# Designing a minibinder against mussel COL6A

The target is COL6A from the blue mussel, Mytilus edulis, and the sequence used may be a single domain of it.

Target sequence: MYFADVVFLIDTSSSISQTQFQHSIDFVYNITNFLRIGTQDIQVSVVLYDKKPIGVFDFDTYITKQSLLNAIKHIHKGIGASTNTAKALDYSRALFNLQNGSRSNAEKVVVTLTDGDSDDRISTKHAAELLRNNNVTVYGVGVGDFTHGSEIFDIAGKSANVYTVGGFDYICNLVPIMVPVLGE

The binder has 64 residues and faces the target with two helices.

Starting sequence: MTPEERAELRERLDRRYEDLFAQLDAAKKSGGGDAKRRIREIYAEYFEVQRGFAALHVADRRDQ

Predicted complex (target, then binder):
């Protein structure tokens, strides 16, 4: 039985259009639809970020698939500002505790949805390293460069954890790949 | 999949990842009339590399 606490960090900065944001929500929705959701399976949290992270719901807020899917489809983008991926990663590290519904025996997983263009690449790399050093699996997902020289690679830490497409229009092509990665 | 088969697959996927990285970099720098099409083709091939890494994640989880 695979236990995982998965948080999706969704970039909502001003570089992300309303249409591109909708593609990100569709991606999270479609992945979640194929995962086994429950207190004995996978629990999902969603955090939006631009200048700072904003938690939408914690790991135990929606523990049935139907309630979780309904919550995801009603997530809306604000105006958006700068891109502070480092703070979002740091916020996610703090989420993995009992108060937020994180289970001590579950795998801790962060999925970072971004275009890899944060305000401070060095801080972003360091925040991702802290997650990995604390036994959190970090995936770099989204649009952009999959090279060793990319910020998405800095987030993921290795090629096996980088999942990118050439444009937000294609992000849902990753759904059949990410479902088995996250817990199928 | 045996541990040896996983190690071989991982090595092959890492090499293919590096090759596709080099192709992407070259395609972006060329800026020619077909650069957009070539970039799309590179991502299609990268999709298969991603599928391979996903299979390794599943196999590693089964060994836990």
């Amino acid at each position: 039985m695979y236990f995982a606490d998965v948080v999706f960090l969704i970039d909502t900065s001003s570089s992300i259009s309303q249409t591109q944001f909708q593609h990100s929500i569709d991606f999270v929705y479609n992945i979640t639809n194929f995962l086994r959701i429950g207190t004995q399976d996978i629990q999902v949290s969603v955090v939006l970020y631009d200048k700072k992270p904003i938690g939408v719901f914690d790991f135990d807020t929606y523990i049935t698939k139907q309630s979780l899917l309904n919550a995801i489809k009603h997530i809306h983008k604000g105006i958006g500002a700068s891109t502070n991926t480092a703070k979002a990663l740091d916020y996610s590290r703090a989420l993995f505790n009992l108060q937020n519904g994180s289970r001590s025996n579950a795998e801790k997983v962060v999925v970072t949805l971004t275009d890899g263009d944060s305000d401070d690449r060095i801080s972003t790399k360091h925040a991702a390293e802290l997650l990995r050093n604390n036994n959190v699996t970090v995936y770099g997902v989204g649009v952009g460069d999959f090279t060793h020289g990319s910020e998405i690679f800095d987030i993921a830490g290795k090629s096996a954890n980088v999942y990118t497409v050439g444009g937000f229009d294609y992000i849902c092509n990753l759904v059949p790949i990410m479902v088995p990665v996250l817990g199928e | 999949m045996t541990p040896e088969e996983r190690a071989e697959l991982r090595e092959r996927l890492d090499r293919r990842y590096e090759d596709l990285f080099a192709q992407l970099d070259a395609a972006k720098k060329s800026g020619g009339g077909d650069a957009k099409r070539r970039i799309r083709e590179i991502y299609a091939e990268y999709f298969e590399v991603q599928r391979g890494f996903a299979a390794l994640h599943v196999a590693d989880r089964r060994d836990q």

The site runs from the target's G144–H148 loop, across the S159–N161 loop and V162–V165 strand, to the helical residues N173–V181. Nothing here was made or tested, so all structures and binding effects are predictions.

Each candidate is compared with the parent sequence, the best design so far, which stays the same unless a change is stated. Replacements always refer to binder residues.

1. What does F21W/K28N/F53L do, given that F21 rests on the target's T147, K28 grazes D145, and F53 lies against S159 and A160? The combination is predicted to be very harmful. No reliable binding arrangement emerges. A bulkier ring at 21 or the missing ring at 53 could spoil the fit, but these effects cannot be separated.

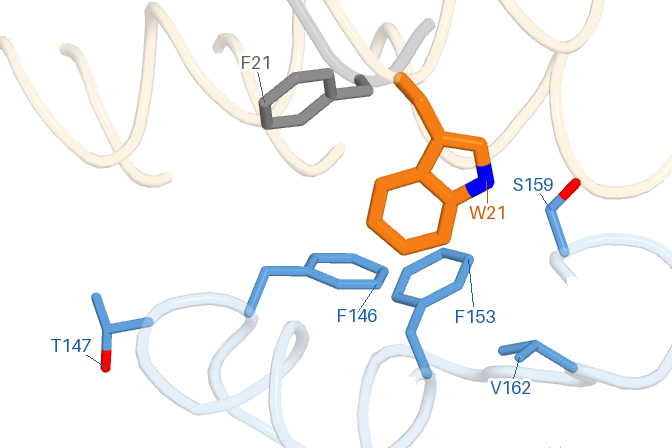
F21W near F146, T147 and F153, with the old side chain gray, the new one orange and the target's residues blue. Dashes in these pictures mark polar contacts in a single prediction; some don't hold up in repeat predictions, and the text doesn't count them.

2. Binder Y17 and Y46 both lean on the target's F146 and hydrogen-bond to target backbone, while H57 bonds to A160, N161 and Y163. How does Y17I/Y46F/H57V fare? It is predicted to be harmful. All three new side chains only brush the target, probably because they lack the polar groups that made those bonds.

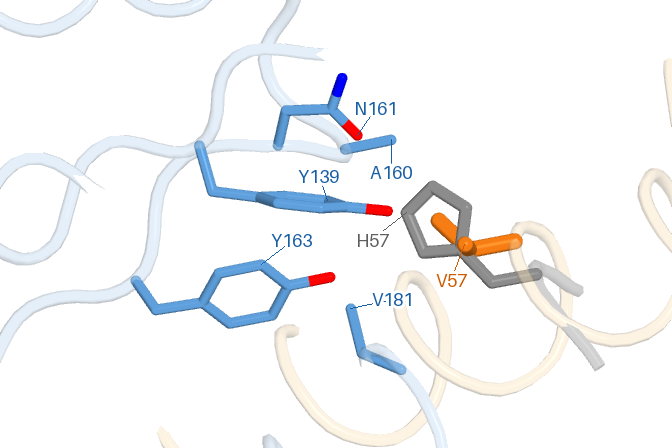
H57V beside target Y139, A160, N161, Y163 and V181.

3. What follows from R40A, where the binder's arginine has no lasting contact with the target? This replacement is predicted to be harmless but brings no gain. Alanine makes no lasting contact either, suggesting that the interface does not depend on this side chain.

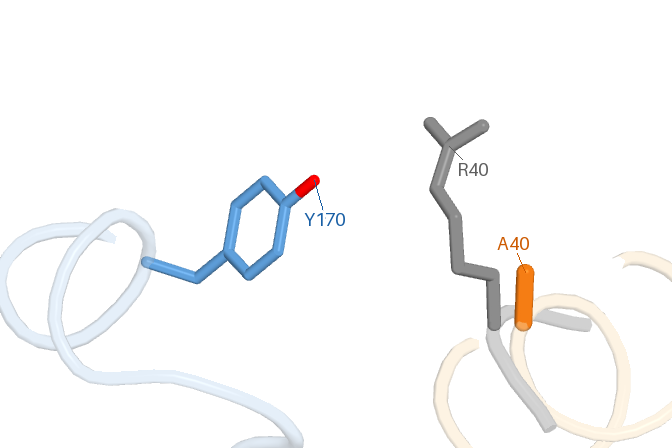
R40A with target Y170.

4. Consider Y46I/F53L/V58E: Y46 touches the target's F146, V162 and T164, F53 covers S159 and A160, and V58 meets P180. What is the result? Considerable harm is predicted, and the binder has no credible placement. Removing two rings and putting a charge beside proline could each contribute. F53L also occurs in candidate 1, making it a suspect without isolating it.

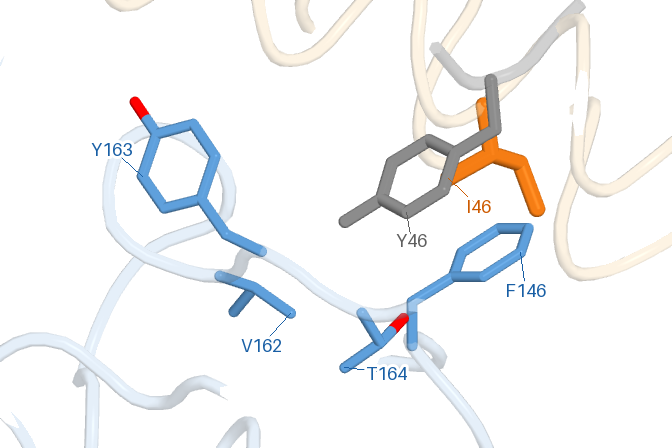
Y46I overlaid on the parent's pose, near target F146, V162, Y163 and T164.

5. Binder I42 only skims the target's F146. What happens with I42F? On its own, it is predicted to be very harmful, leaving no dependable model of the complex. So faint a contact does not explain this, though the larger ring may disrupt packing between the binder's helices.

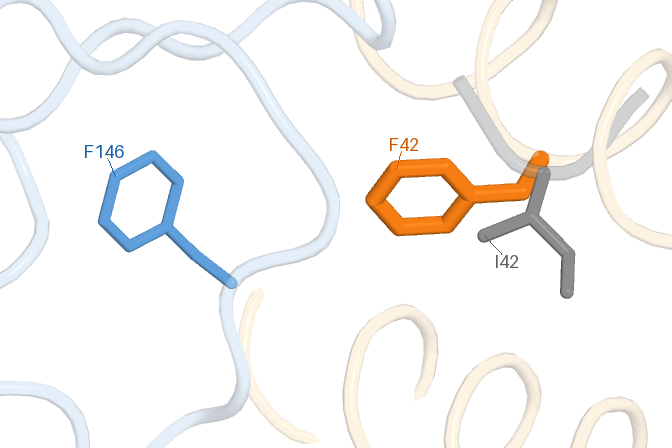
I42F next to target F146.

6. What is the effect of H57Q, at the histidine that bonds to the target's A160, N161 and Y163 and sits against V181? The prediction is that it is harmful. Glutamine bonds to Y139 instead, giving up the original network. Polarity alone seems insufficient: histidine's flat ring probably holds its bonding atoms in the right places.

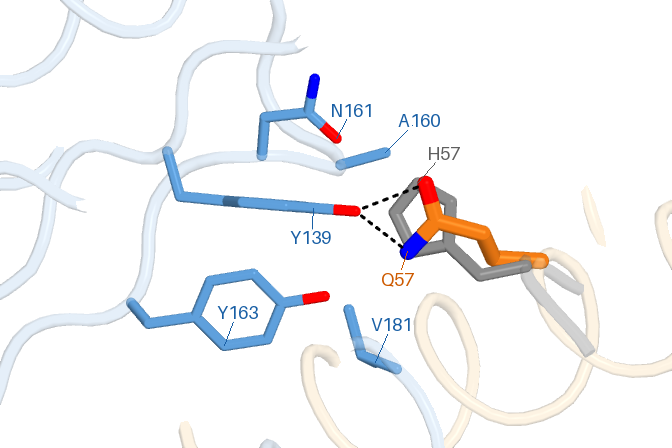
H57Q among target Y139, A160, N161, Y163 and V181.

7. Binder E18 hydrogen-bonds to the target's H148, F47 lies on N173 and I177, and R61 reaches Y2 and the backbone of P180 and V181. Where does E18T/F47L/R61V lead? This candidate is predicted to be harmful. T18 scarcely reaches H148, L47 keeps only I177, and V61 loses steady contact. Shorter side chains plausibly weaken both ends of the interface.

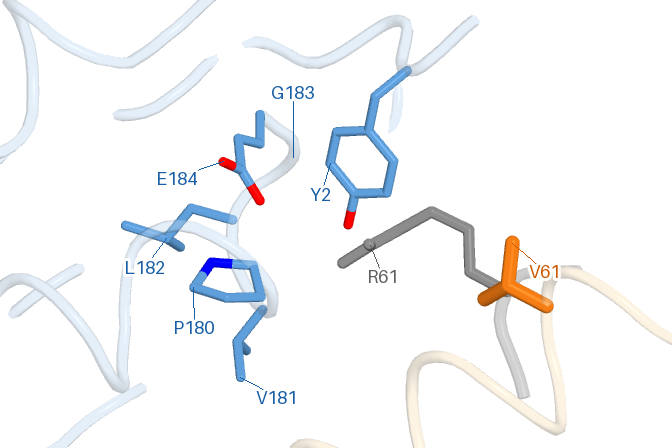
R61V with target Y2, P180, V181 and E184.

8. How does F47Y affect the design, adding a hydroxyl to the ring that rests on the target's N173 and I177? It is predicted to be helpful and enters the parent sequence. Y47 keeps I177 but leaves N173, and shows no hydrogen bond to the target that would explain the gain. A shift of the first helix may matter, since binder Y17 trades the backbone of F146 for that of V162 and F21 picks up F153.

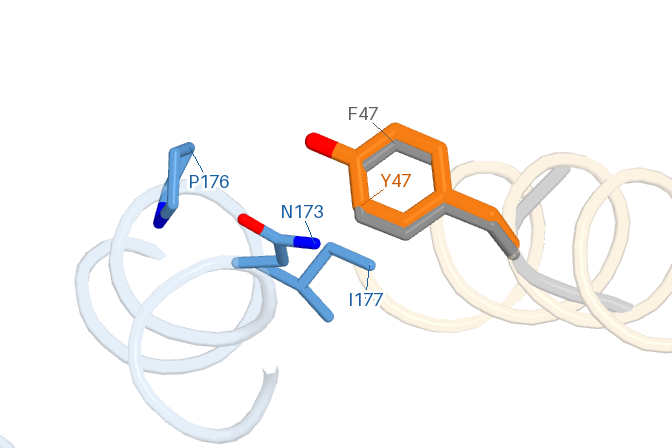
F47Y beside target N173, P176 and I177.

9. In the new parent, E18 lies against the target's H148, A44 has no steady partner, and Y47 rests on I177. What comes of E18R/A44D/Y47F? Together they are predicted to be harmful. R18 hardly meets H148, D44 finds no partner, and F47 stays on I177. The Y17–V162 bond and F21–F153 contact between binder and target disappear, perhaps undoing the previous gain.

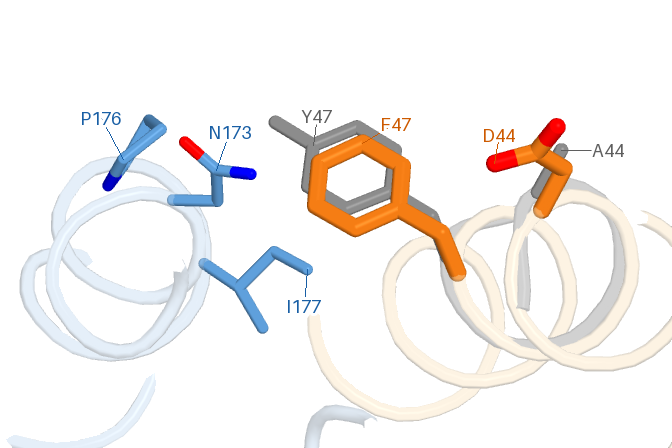
Y47F and A44D, with target N173, P176 and I177.

10. Binder F53 now sits on the target's A160. What does F53M do? The single replacement is predicted to be severely harmful, with no convincing bound arrangement. Methionine is hydrophobic but flexible, so this patch may need a rigid, flat ring. That also fits both candidates containing F53L.

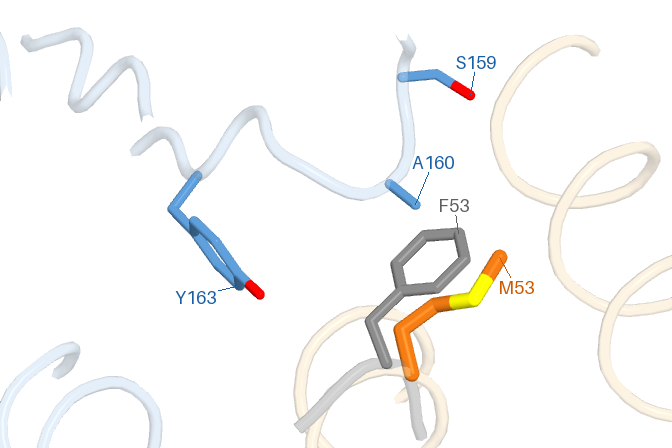
F53M near target S159, A160 and Y163.

11. What about L9R/E18R/Y47F, where L9 makes no steady target contact, E18 touches H148 and Y47 touches I177? A harmful effect is predicted. Neither arginine holds on to the target, although F47 regains N173. As in candidate 9, binder Y17 loses V162 and F21 loses F153, which may account for the decline.

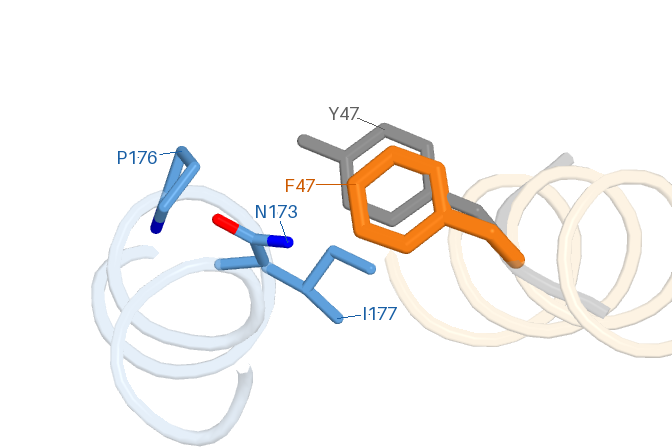
Y47F alongside target N173, P176 and I177.

12. Binder K28 rests on the target's D145, I39 grazes it, and A54 lightly meets Y163, I177, P180 and V181. How does K28R/I39L/A54V compare? The set is predicted to be harmful. R28 keeps D145, L39 drifts away, and V54 fits more closely against I177, P180 and V181. Meanwhile the first helix loses contacts with V162 and F153, so tighter packing in one place may cost fit elsewhere.

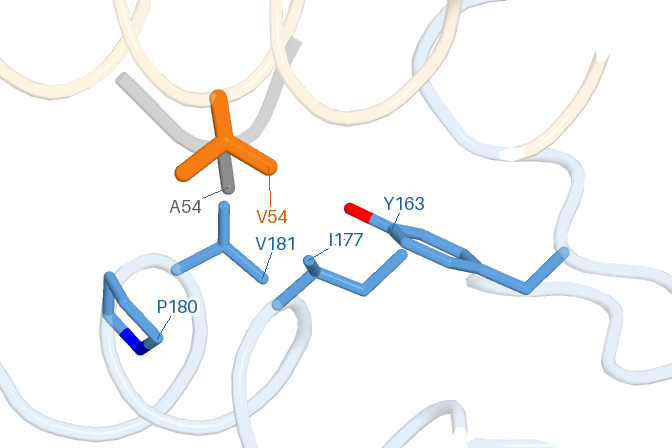
A54V facing target Y163, I177, P180 and V181.

13. What happens with Y17Q/Y43I/H57D, when Y17 bonds to the target's V162, Y43 to G144 and D145, and H57 to N161 and Y163? The changes are predicted to be highly harmful, and the binder's position becomes uncertain. Rings that both pack and hydrogen-bond vanish across the site, a likely cause that cannot be pinned on one replacement.

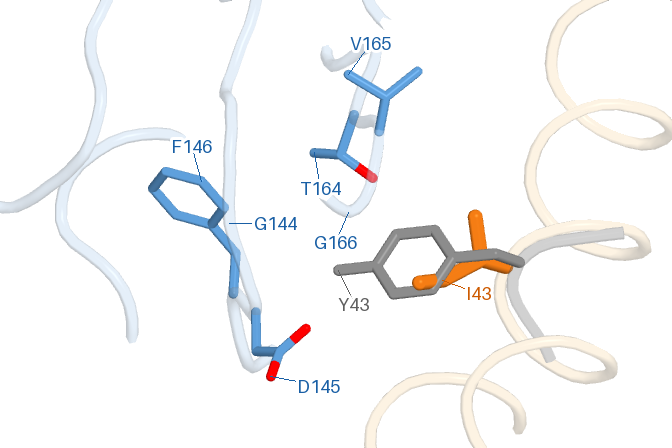
Y43I overlaid on the parent's pose, near target G144, D145, V165 and G166.

14. Binder F21 contacts the target's H148 and F153, Y47 contacts I177, and Q50 lies on Y163 and I177 while bonding to the backbone of T164. What does F21M/Y47F/Q50P bring? It is predicted to be very harmful. No trustworthy complex forms in the model. Proline cannot make glutamine's bond and tends to break helices, though the other replacements may contribute.

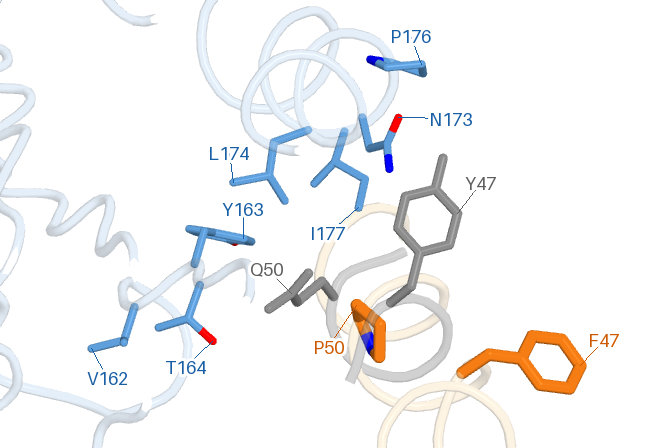
Q50P and Y47F overlaid on the parent's pose, near target Y163, T164, N173 and I177.

15. And Q50R alone, at that same contact with the target's Y163, T164 and I177? Here the prediction is severe harm, again without a reliable placement. Arginine suits helices, so the position probably needs glutamine's particular size and neutral amide, which can pair with the strand's backbone.

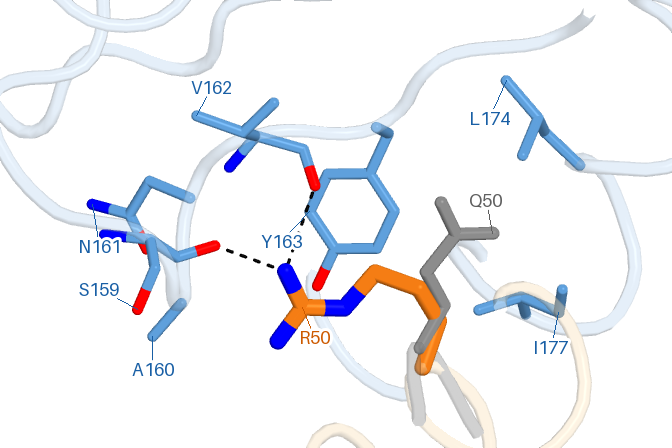
Q50R near target V162, Y163 and I177.

16. What does E18R/Y46I/Y47F do, with E18 against the target's H148, Y46 now only skimming F146 and T164, and Y47 on I177? It is predicted to be very helpful and becomes the parent sequence. R18 lies against H148, I46 grazes T164, and F47 covers N173 and I177. Binder F53 regains S159, and H57 recovers its bond to A160. A smaller residue at 46 may let the helix settle closer, since E18R/Y47F fares poorly in candidates 9 and 11. However, those carry other replacements, and Y46I also appears in the poorly performing candidate 4, so the credit belongs to the combination.

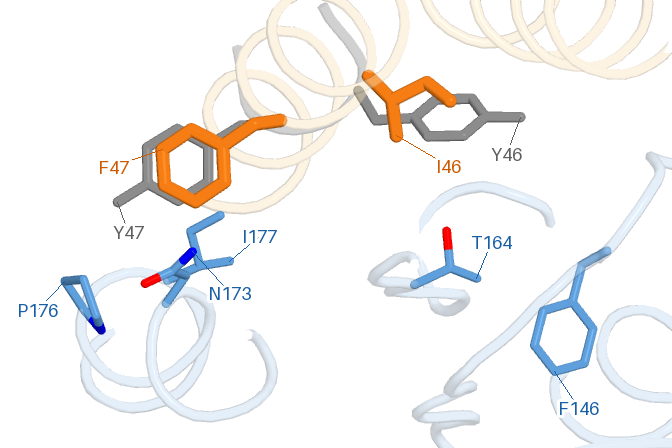
Y47F and Y46I with target F146, T164, N173 and I177.

17. Binder K28 now forms a salt bridge with the target's D145. What is the effect of K28Y? It is predicted to be harmless, with no clear gain, so lysine stays. Tyrosine still rests on D145, and binder Y43 recovers a bond to the backbone of G144. The salt bridge seems dispensable, or its loss is offset.

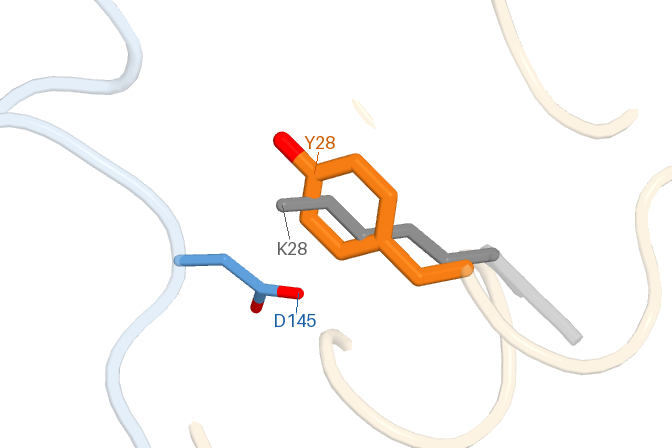
K28Y beside target D145.

The best design overall is candidate 16, which differs from the start only by E18R/Y46I, as position 47 has returned to phenylalanine. It is predicted to be much better than the start, with a confidently modelled interface.

Final sequence: MTPEERAELRERLDRRYRDLFAQLDAAKKSGGGDAKRRIREIYAEIFEVQRGFAALHVADRRDQ

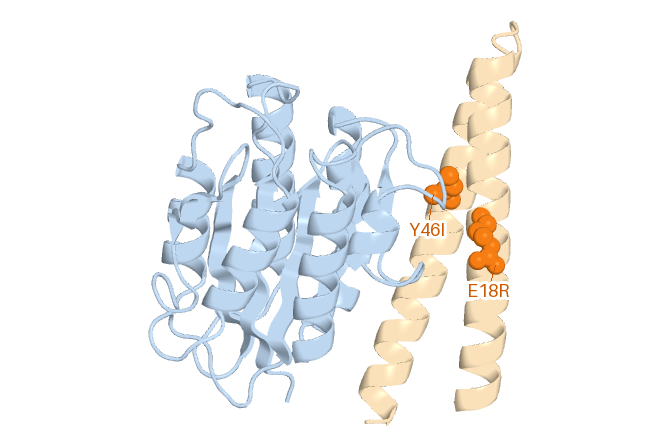
The final complex, with the target pale blue, the binder pale orange and side chains that differ from the start as orange spheres.

The predictions favor a binder that holds the target's S159–T164 stretch with well-fitted side chains. The clearest preferences are a flat phenylalanine at binder position 53 over S159 and A160, a neutral glutamine at 50 bonding to the backbone of T164, and a histidine at 57 bonding to A160, N161 and Y163.

With less direct evidence, they favor binder Y17 bonding to the target's V162, F21 against F146, T147 and F153, Y43 by G166, and a long R61 reaching the backbone of P180, V181 and E184. An aromatic ring at 47 suits I177, and R18 with a compact I46 is favored alongside F47. Position 40 accepts alanine and 28 accepts tyrosine. The models argue against phenylalanine at 42, methionine at 53, arginine at 50, glutamine at 57, and removing several hydrogen-bonding rings at once.